# Nanobody substitutions against an AIG2-like protein

The target is a gamma-glutamylcyclotransferase AIG2-like domain-containing protein from Gammaproteobacteria.

Target sequence: MKTYLFVYGTLRRSLSHHNRLTVAAEFISLATMQGKLYLPATYPGAIDSDDNDDRVAGEVYRIINESCLLESLDDYEACSPRYQTPHEYCRVQRPVQLLDGAMLTAWVYLYNWPVTNLPIVPSGDFLHCIQQ

Starting nanobody, numbered sequentially along its chain: QVQLVESGGGLVQAGGSLRLSCAASRYTGPYYYTAWFRRAPGKEREFVAAILSFLDSTTYADSVKGRFTISRDHAKNTVSLQMNSLRPEDTAVYYCAIKGARGGYVEEEDYEYWGQGTRVTVSA

Folding the sequences together gives this model.
């Protein structure tokens, strides 16, 4: 059974934490998820949206060793059981759309704290935001 | 750039109390940790306590639980460490530090900005 991970922030290719993926995951495609992107700090956080026009840009990877990778990423995102709740991020599964239009379900780390006072990224694309 | 200034250190006898304060300039986001670390003579700097700007959630090192209380004064933008039942082993330079909320918060390498420290001496 194949399992997938959607990343939209600091784990994306060309960014400083990407190497956390390369040992245990294989790049599949650029992709989008229905949602909104915010900036809690120098890193982004995505939330769900009921508006089909709201898209978060990211990348989909096929997970090679699911338990090893997800345990490591849960620690990196500080949402493993050893961290106090409520965690800043929660890992959930969401539909994502690939460049070719295909849909698949992927693991994603969604932002779990209030976004009311956070800047929005209107493009939904963290790489676009940081290249200015 | 965030500047941190500690105050409240001094000499106290074992069993006594001190209150440390950390005044911070504005941090650039709504969610951040402010923490106290300490360095005893000849030892590495170690975690003491942290407080998160969201819900004022607190975490303590096991060695200080029940004796130390970290708190925030939202109006003055200060963080305090109330130290009760002090022991000679608590003798150290105490440092205030701040980081964005993401990731770990108990290691000194996690923290972005540091104060210069305030000395606490607990005599027997």
């Amino acid at each position: 059974m194949k399992t997938y991970l959607f990343v939209y922030g600091t784990l994306r290719r060309s960014l400083s934490h990407h190497n956390r993926l390369t040992v245990a995951a294989e790049f599949i495609s650029l992709a989008t998820m229905q949602g909104k992107l915010y900036l809690p700090a120098t890193y982004p956080g995505a939330i769900d949206s009921d508006d089909n026009d709201d898209r978060v840009a990211g990348e989909v990877y096929r997970i090679i060793n699911e338990s090893c990778l997800l345990e490591s990423l849960d620690d990196y995102e500080a949402c493993s059981p050893r961290y106090q709740t409520p965690h800043e991020y929660c890992r959930v599964q969401r539909p994502v759309q690939l460049l070719d239009g295909a849909m698949l379900t992927a693991w994603v780390y969604l932002y779990n704290w209030p976004v009311t006072n956070l800047p929005i990224v209107p493009s939904g694309d963290f790489l676009h935001c940081i290249q200015q | 750039q965030v500047q941190l200034v500690e105050s409240g250190g001094g000499l106290v006898q074992a069993g006594g109390s001190l209150r440390l304060s950390c005044a911070a300039s504005r941090y650039t986001g709504p969610y951040y940790y402010t923490a106290w670390f300490r360095r005893a003579p000849g030892k590495e700097r170690e975690f003491v306590a942290a407080i998160l700007s969201f819900l004022d959630s607190t975490t303590y090192a096991d060695s200080v639980k029940g004796r130390f209380t970290i708190s925030r004064d939202h109006a003055k933008n200060t963080v305090s460490l109330q130290m009760n039942s002090l022991r000679p082993e608590d003798t150290a330079v105490y440092y205030c530090a701040i980081k964005g909320a993401r990731g770990g918060y108990v290691e000194e390498e996690d923290y972005e900005y540091w104060g210069q420290g305030t000395r606490v001496t607990v005599s027997a």

All structures and binding effects described here are computed rather than measured.

## Y31W

Problem: The starting nanobody, our first parent, has no reliably modelled position on the target, so its contacts are unknown. Does Y31W, which enlarges an aromatic side chain in CDR1, help?

Solution: Predicted binding is weaker, and the parent stays. The variant cannot be placed reliably either, so no contacts explain the loss.

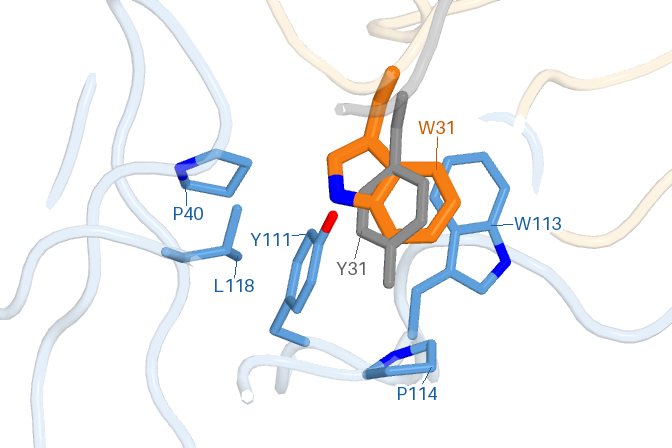
Y31W, with the old side chain in gray, the new one in orange, and target residues including W113, P114 and L118 in blue. Throughout, dashed lines are the polar contacts of just the one model drawn; only those that persist from model to model count as bonds in the text.

## Y31E

Problem: What if Y31E trades the same ring for a negative charge?

Solution: Computed binding goes down, so Y31 is kept. The pose remains too uncertain to suggest why.

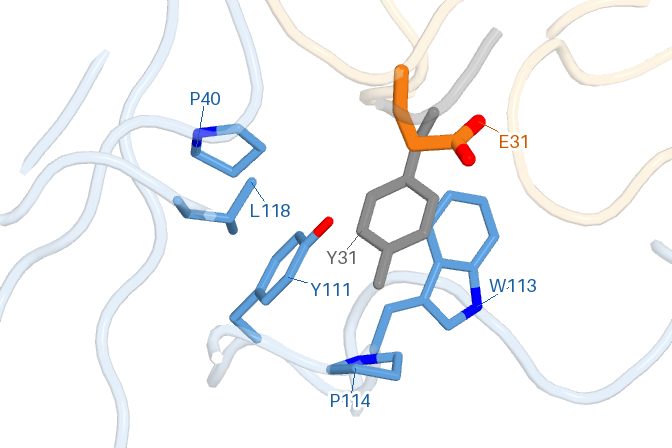
Y31E with target residues including W113, P114 and L118.

## G104E

Problem: G104E gives a CDR3 glycine, whose contacts are unknown, an acidic side chain. How does this variant fare?

Solution: It is disfavored by the calculation and dropped. The loop may need glycine's small size or flexibility, though there is no dependable complex to confirm this.

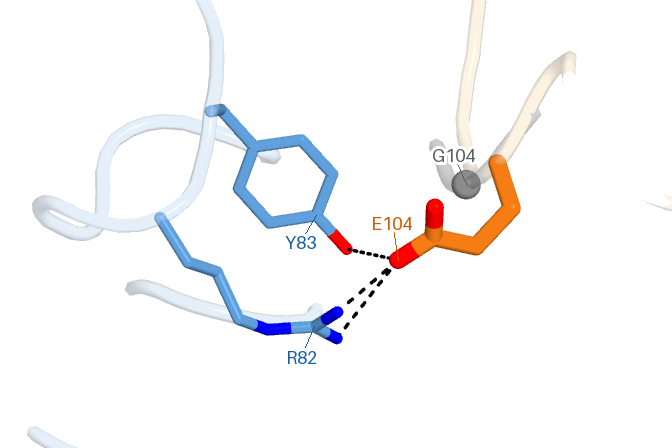
G104E with target R82 and Y83.

## R102N

Problem: R102N replaces a long, positive CDR3 side chain with a short, neutral amide. Which way does the prediction move?

Solution: The modelled interaction gets weaker, and R102 stays. Reach or charge may matter, but neither design has a trustworthy pose.

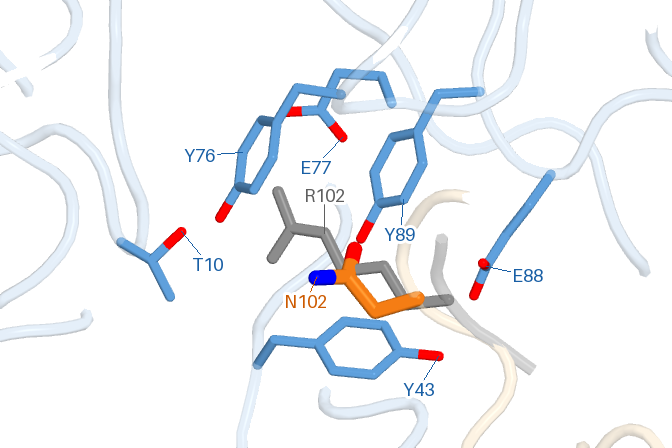
R102N with target residues including Y43, Y76 and E77.

## A101L

Problem: Next door in CDR3, A101L adds hydrophobic bulk. Is a larger side chain useful here?

Solution: Predicted binding is weaker, so alanine remains. With the placement still unresolved, crowding is only a guess.

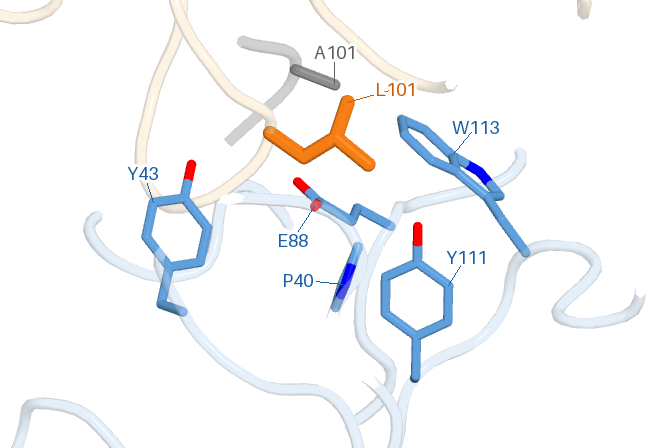
A101L with target residues including Y43, Y111 and W113.

## F54A

Problem: F54A cuts a CDR2 phenylalanine, also without known partners, back to a methyl group. What follows?

Solution: Computed binding goes up, and this variant becomes the parent. The nanobody now has a credible pose, yet A54 makes no lasting contact with the target. Perhaps the ring hindered docking or altered the loop's shape.

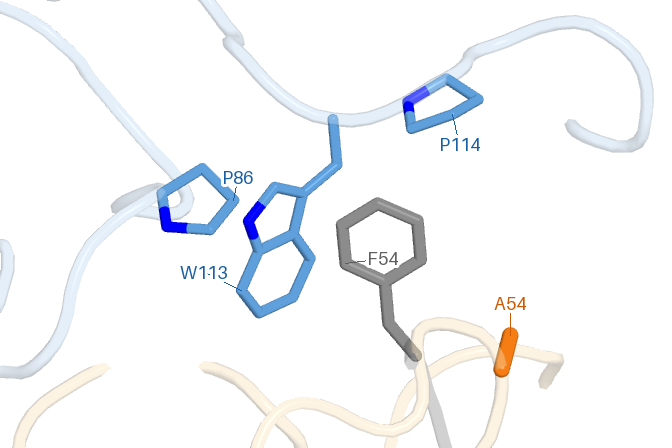
F54A with target P86, W113 and P114.

## Y31F

Problem: In the new parent, binder Y31 rests against target W113 and L118 and hydrogen-bonds to the backbone of target P114. What happens when Y31F removes only its hydroxyl?

Solution: The modelled interaction gets far weaker, and Y31 is retained. The variant loses its defined pose, suggesting that the hydroxyl supplies the hydrogen bond and helps fix CDR1 against this target loop.

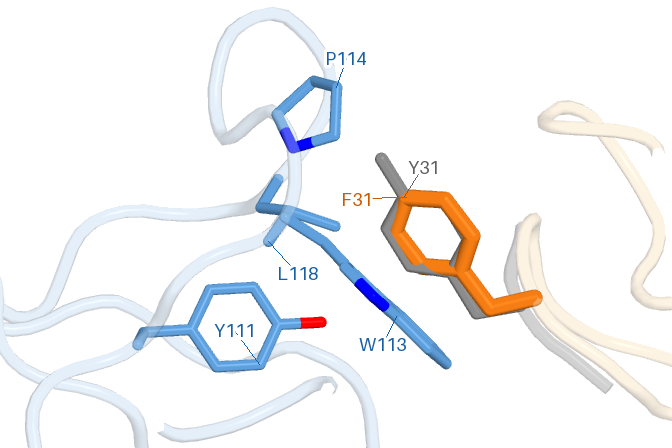
Y31F with target Y111, W113, P114 and L118.

## V106F

Problem: V106 in CDR3 has no consistent partner on the target. What does an aromatic ring, introduced by V106F, do?

Solution: Predicted binding is stronger, and V106F joins F54A in the parent. F106 lies against target R82 and Y83. It probably spans a gap that valine cannot, and its flat face suits both arginine and tyrosine.

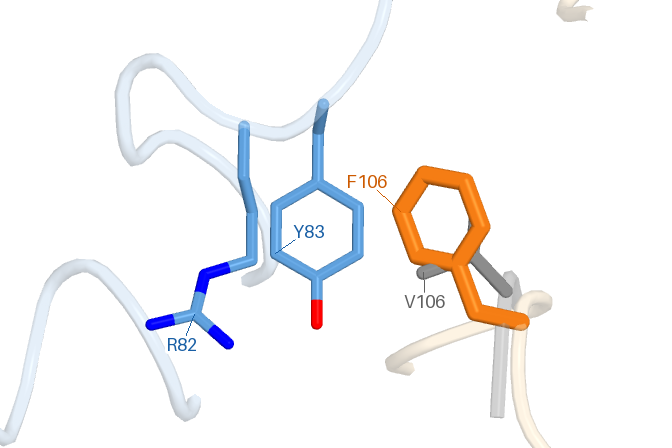
V106F with target R82 and Y83.

## A54R

Problem: Binder A54 makes no regular contact with the target. Does A54R, which puts a long, charged side chain into CDR2, make a difference?

Solution: Computed binding is essentially unchanged, and the parent keeps alanine. R54 finds no steady partner either. Since a large residue is tolerated, the earlier gain may reflect losing phenylalanine's rigid, hydrophobic ring more than losing size.

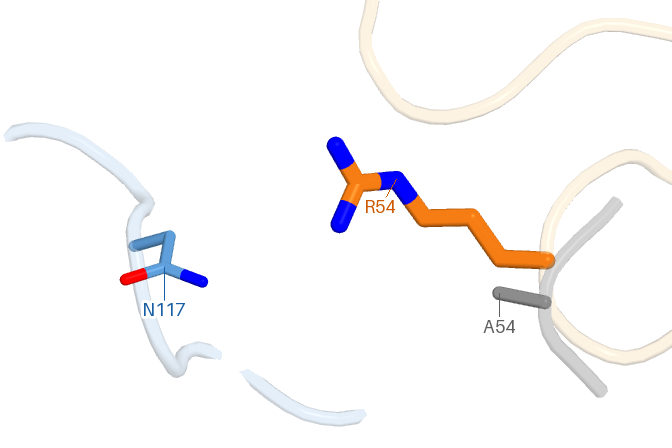
A54R with target N117.

## L55V

Problem: L55 in CDR2 sits against target W113 and P114. L55V keeps it hydrophobic but one carbon smaller. How does the calculation respond?

Solution: The variant is strongly disfavored and set aside. It has no reliable pose. Valine, shorter and branched closer to the backbone, may fail to reach the two target rings.

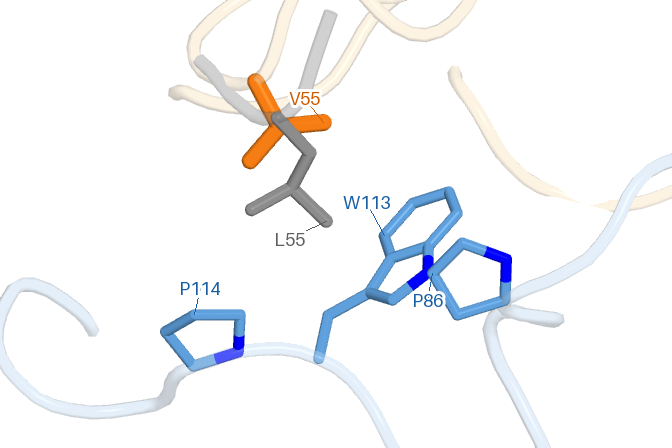
L55V with target P86, W113 and P114.

## Y105R

Problem: Y105 in CDR3 contacts target Y83 and hydrogen-bonds to the backbone of target Q84. What comes of Y105R, which offers a flexible, charged hydrogen-bond donor?

Solution: Computed binding goes down sharply, so Y105 stays. The placement becomes uncertain. Tyrosine likely fits because one rigid side chain provides both a packing surface and a well-aimed hydrogen bond.

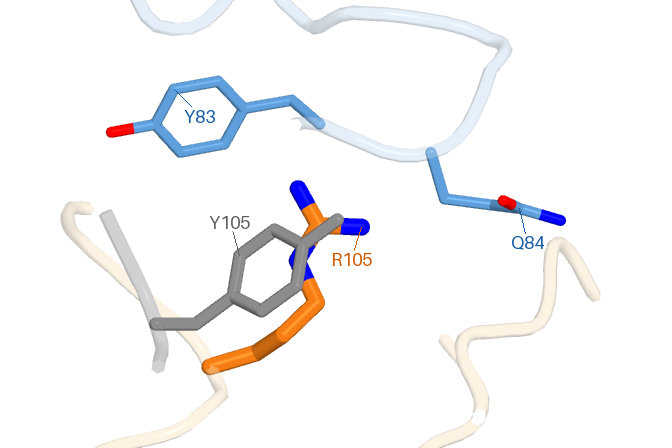
Y105R with target Y83 and Q84.

## Y31A

Problem: Binder Y31 still touches target W113 and L118 and bonds to the P114 backbone. With F106 now in the parent, what is the effect of Y31A?

Solution: Predicted binding is much weaker, and the substitution is discarded. No convincing pose remains, plausibly because alanine offers neither the ring nor the hydroxyl.

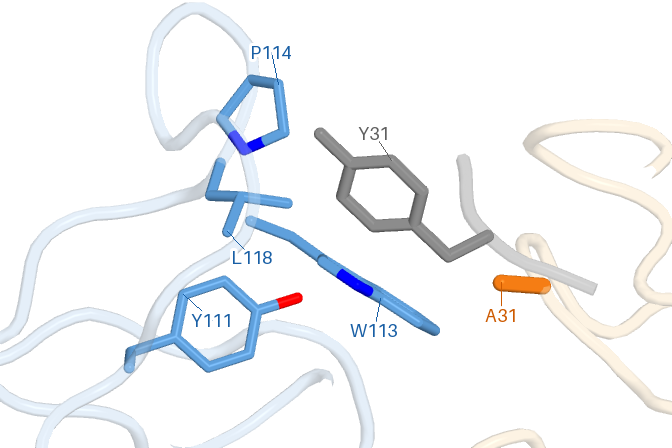
Y31A with target Y111, W113, P114 and L118.

## G104E alongside F54A and V106F

Problem: In this parent, G104 of CDR3 just grazes target Y83. Does G104E behave differently in this setting?

Solution: The modelled interaction gets far weaker, and glycine is kept. The variant cannot be placed with confidence. Glutamate may crowd the target loop or distort the stretch carrying binder Y105 and F106.

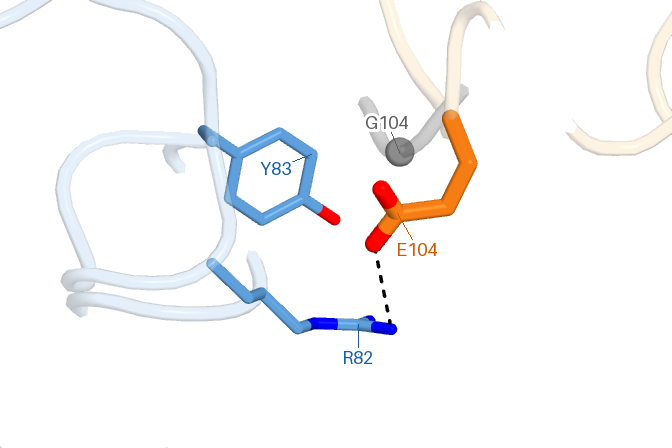
G104E with target R82 and Y83.

## G29Y

Problem: G29 in CDR1 has no persistent target contact. What happens when G29Y puts a large ring at this glycine?

Solution: The variant is favored by the calculation and becomes the parent. Y29 settles against target A41, whose small nonpolar side chain probably gives the ring an accessible surface to cover.

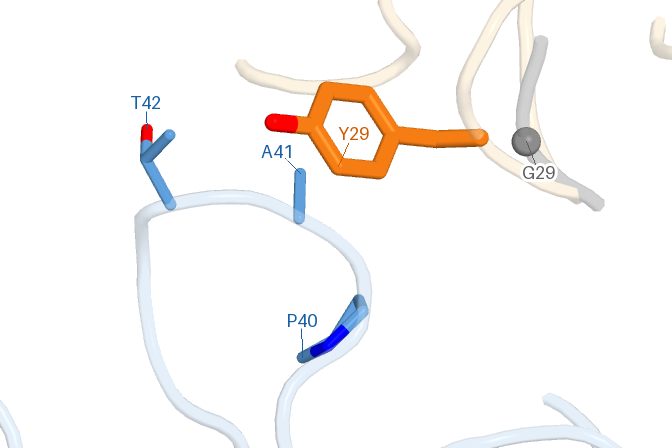
G29Y with target P40, A41 and T42.

## R102L

Problem: R102 in CDR3 lies against target Y43 and Y76, hydrogen-bonds to Y76 and forms a salt bridge with target E77. How does the hydrophobic substitution R102L compare?

Solution: Computed binding goes down, so arginine remains. L102 still touches target Y43 and hydrogen-bonds to it through the binder backbone, but the contacts with Y76 and E77 disappear. Engaging those helical residues seems to take arginine's length and charge, which asparagine also lacks.

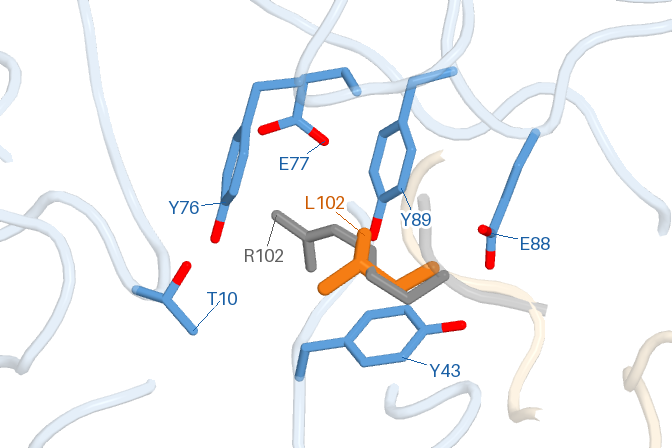
R102L with target residues including Y43, Y76 and E77.

## F54A, V106F and G29Y together

The best design carries these three substitutions. Its predicted binding is far stronger than that of the start, and its interface is modelled with confidence.

Final sequence: QVQLVESGGGLVQAGGSLRLSCAASRYTYPYYYTAWFRRAPGKEREFVAAILSALDSTTYADSVKGRFTISRDHAKNTVSLQMNSLRPEDTAVYYCAIKGARGGYFEEEDYEYWGQGTRVTVSA

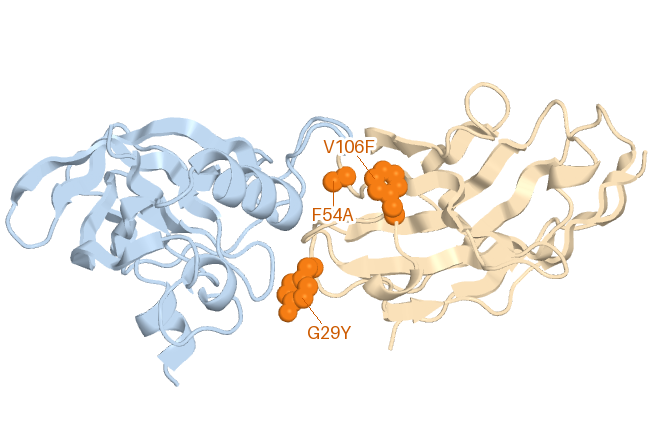
The whole final complex, with the target in pale blue, the binder in pale orange and the side chains that differ from the start as orange spheres.

## What this target wants from a binder

The predictions favor aromatic and hydrophobic side chains around the target loop bearing W113, P114 and L118. Binder Y31, Y33, L52, L55 and A101 all meet target W113, while binder P30 and Y31 cover target L118. Position 31 prefers tyrosine to every alternative tried, apparently for its ring and hydroxyl together. Position 55 prefers leucine to valine. Positions 30, 33 and 52 are untested.

At the target loop from R82 to Q84, the calculation favors binder Y105 and F106, preceded by glycine at 104. It also favors arginine at binder position 102 to engage target Y43, Y76 and E77, and tyrosine at binder position 29 to reach target A41.

The predictions argue against phenylalanine at binder position 54, leucine at 101, glutamate at 104 and arginine at 105. Added rings help at 29 and 106, where they create contacts that were absent, whereas even conservative trimming of an established contact, as in Y31F or L55V, costs a great deal of predicted binding.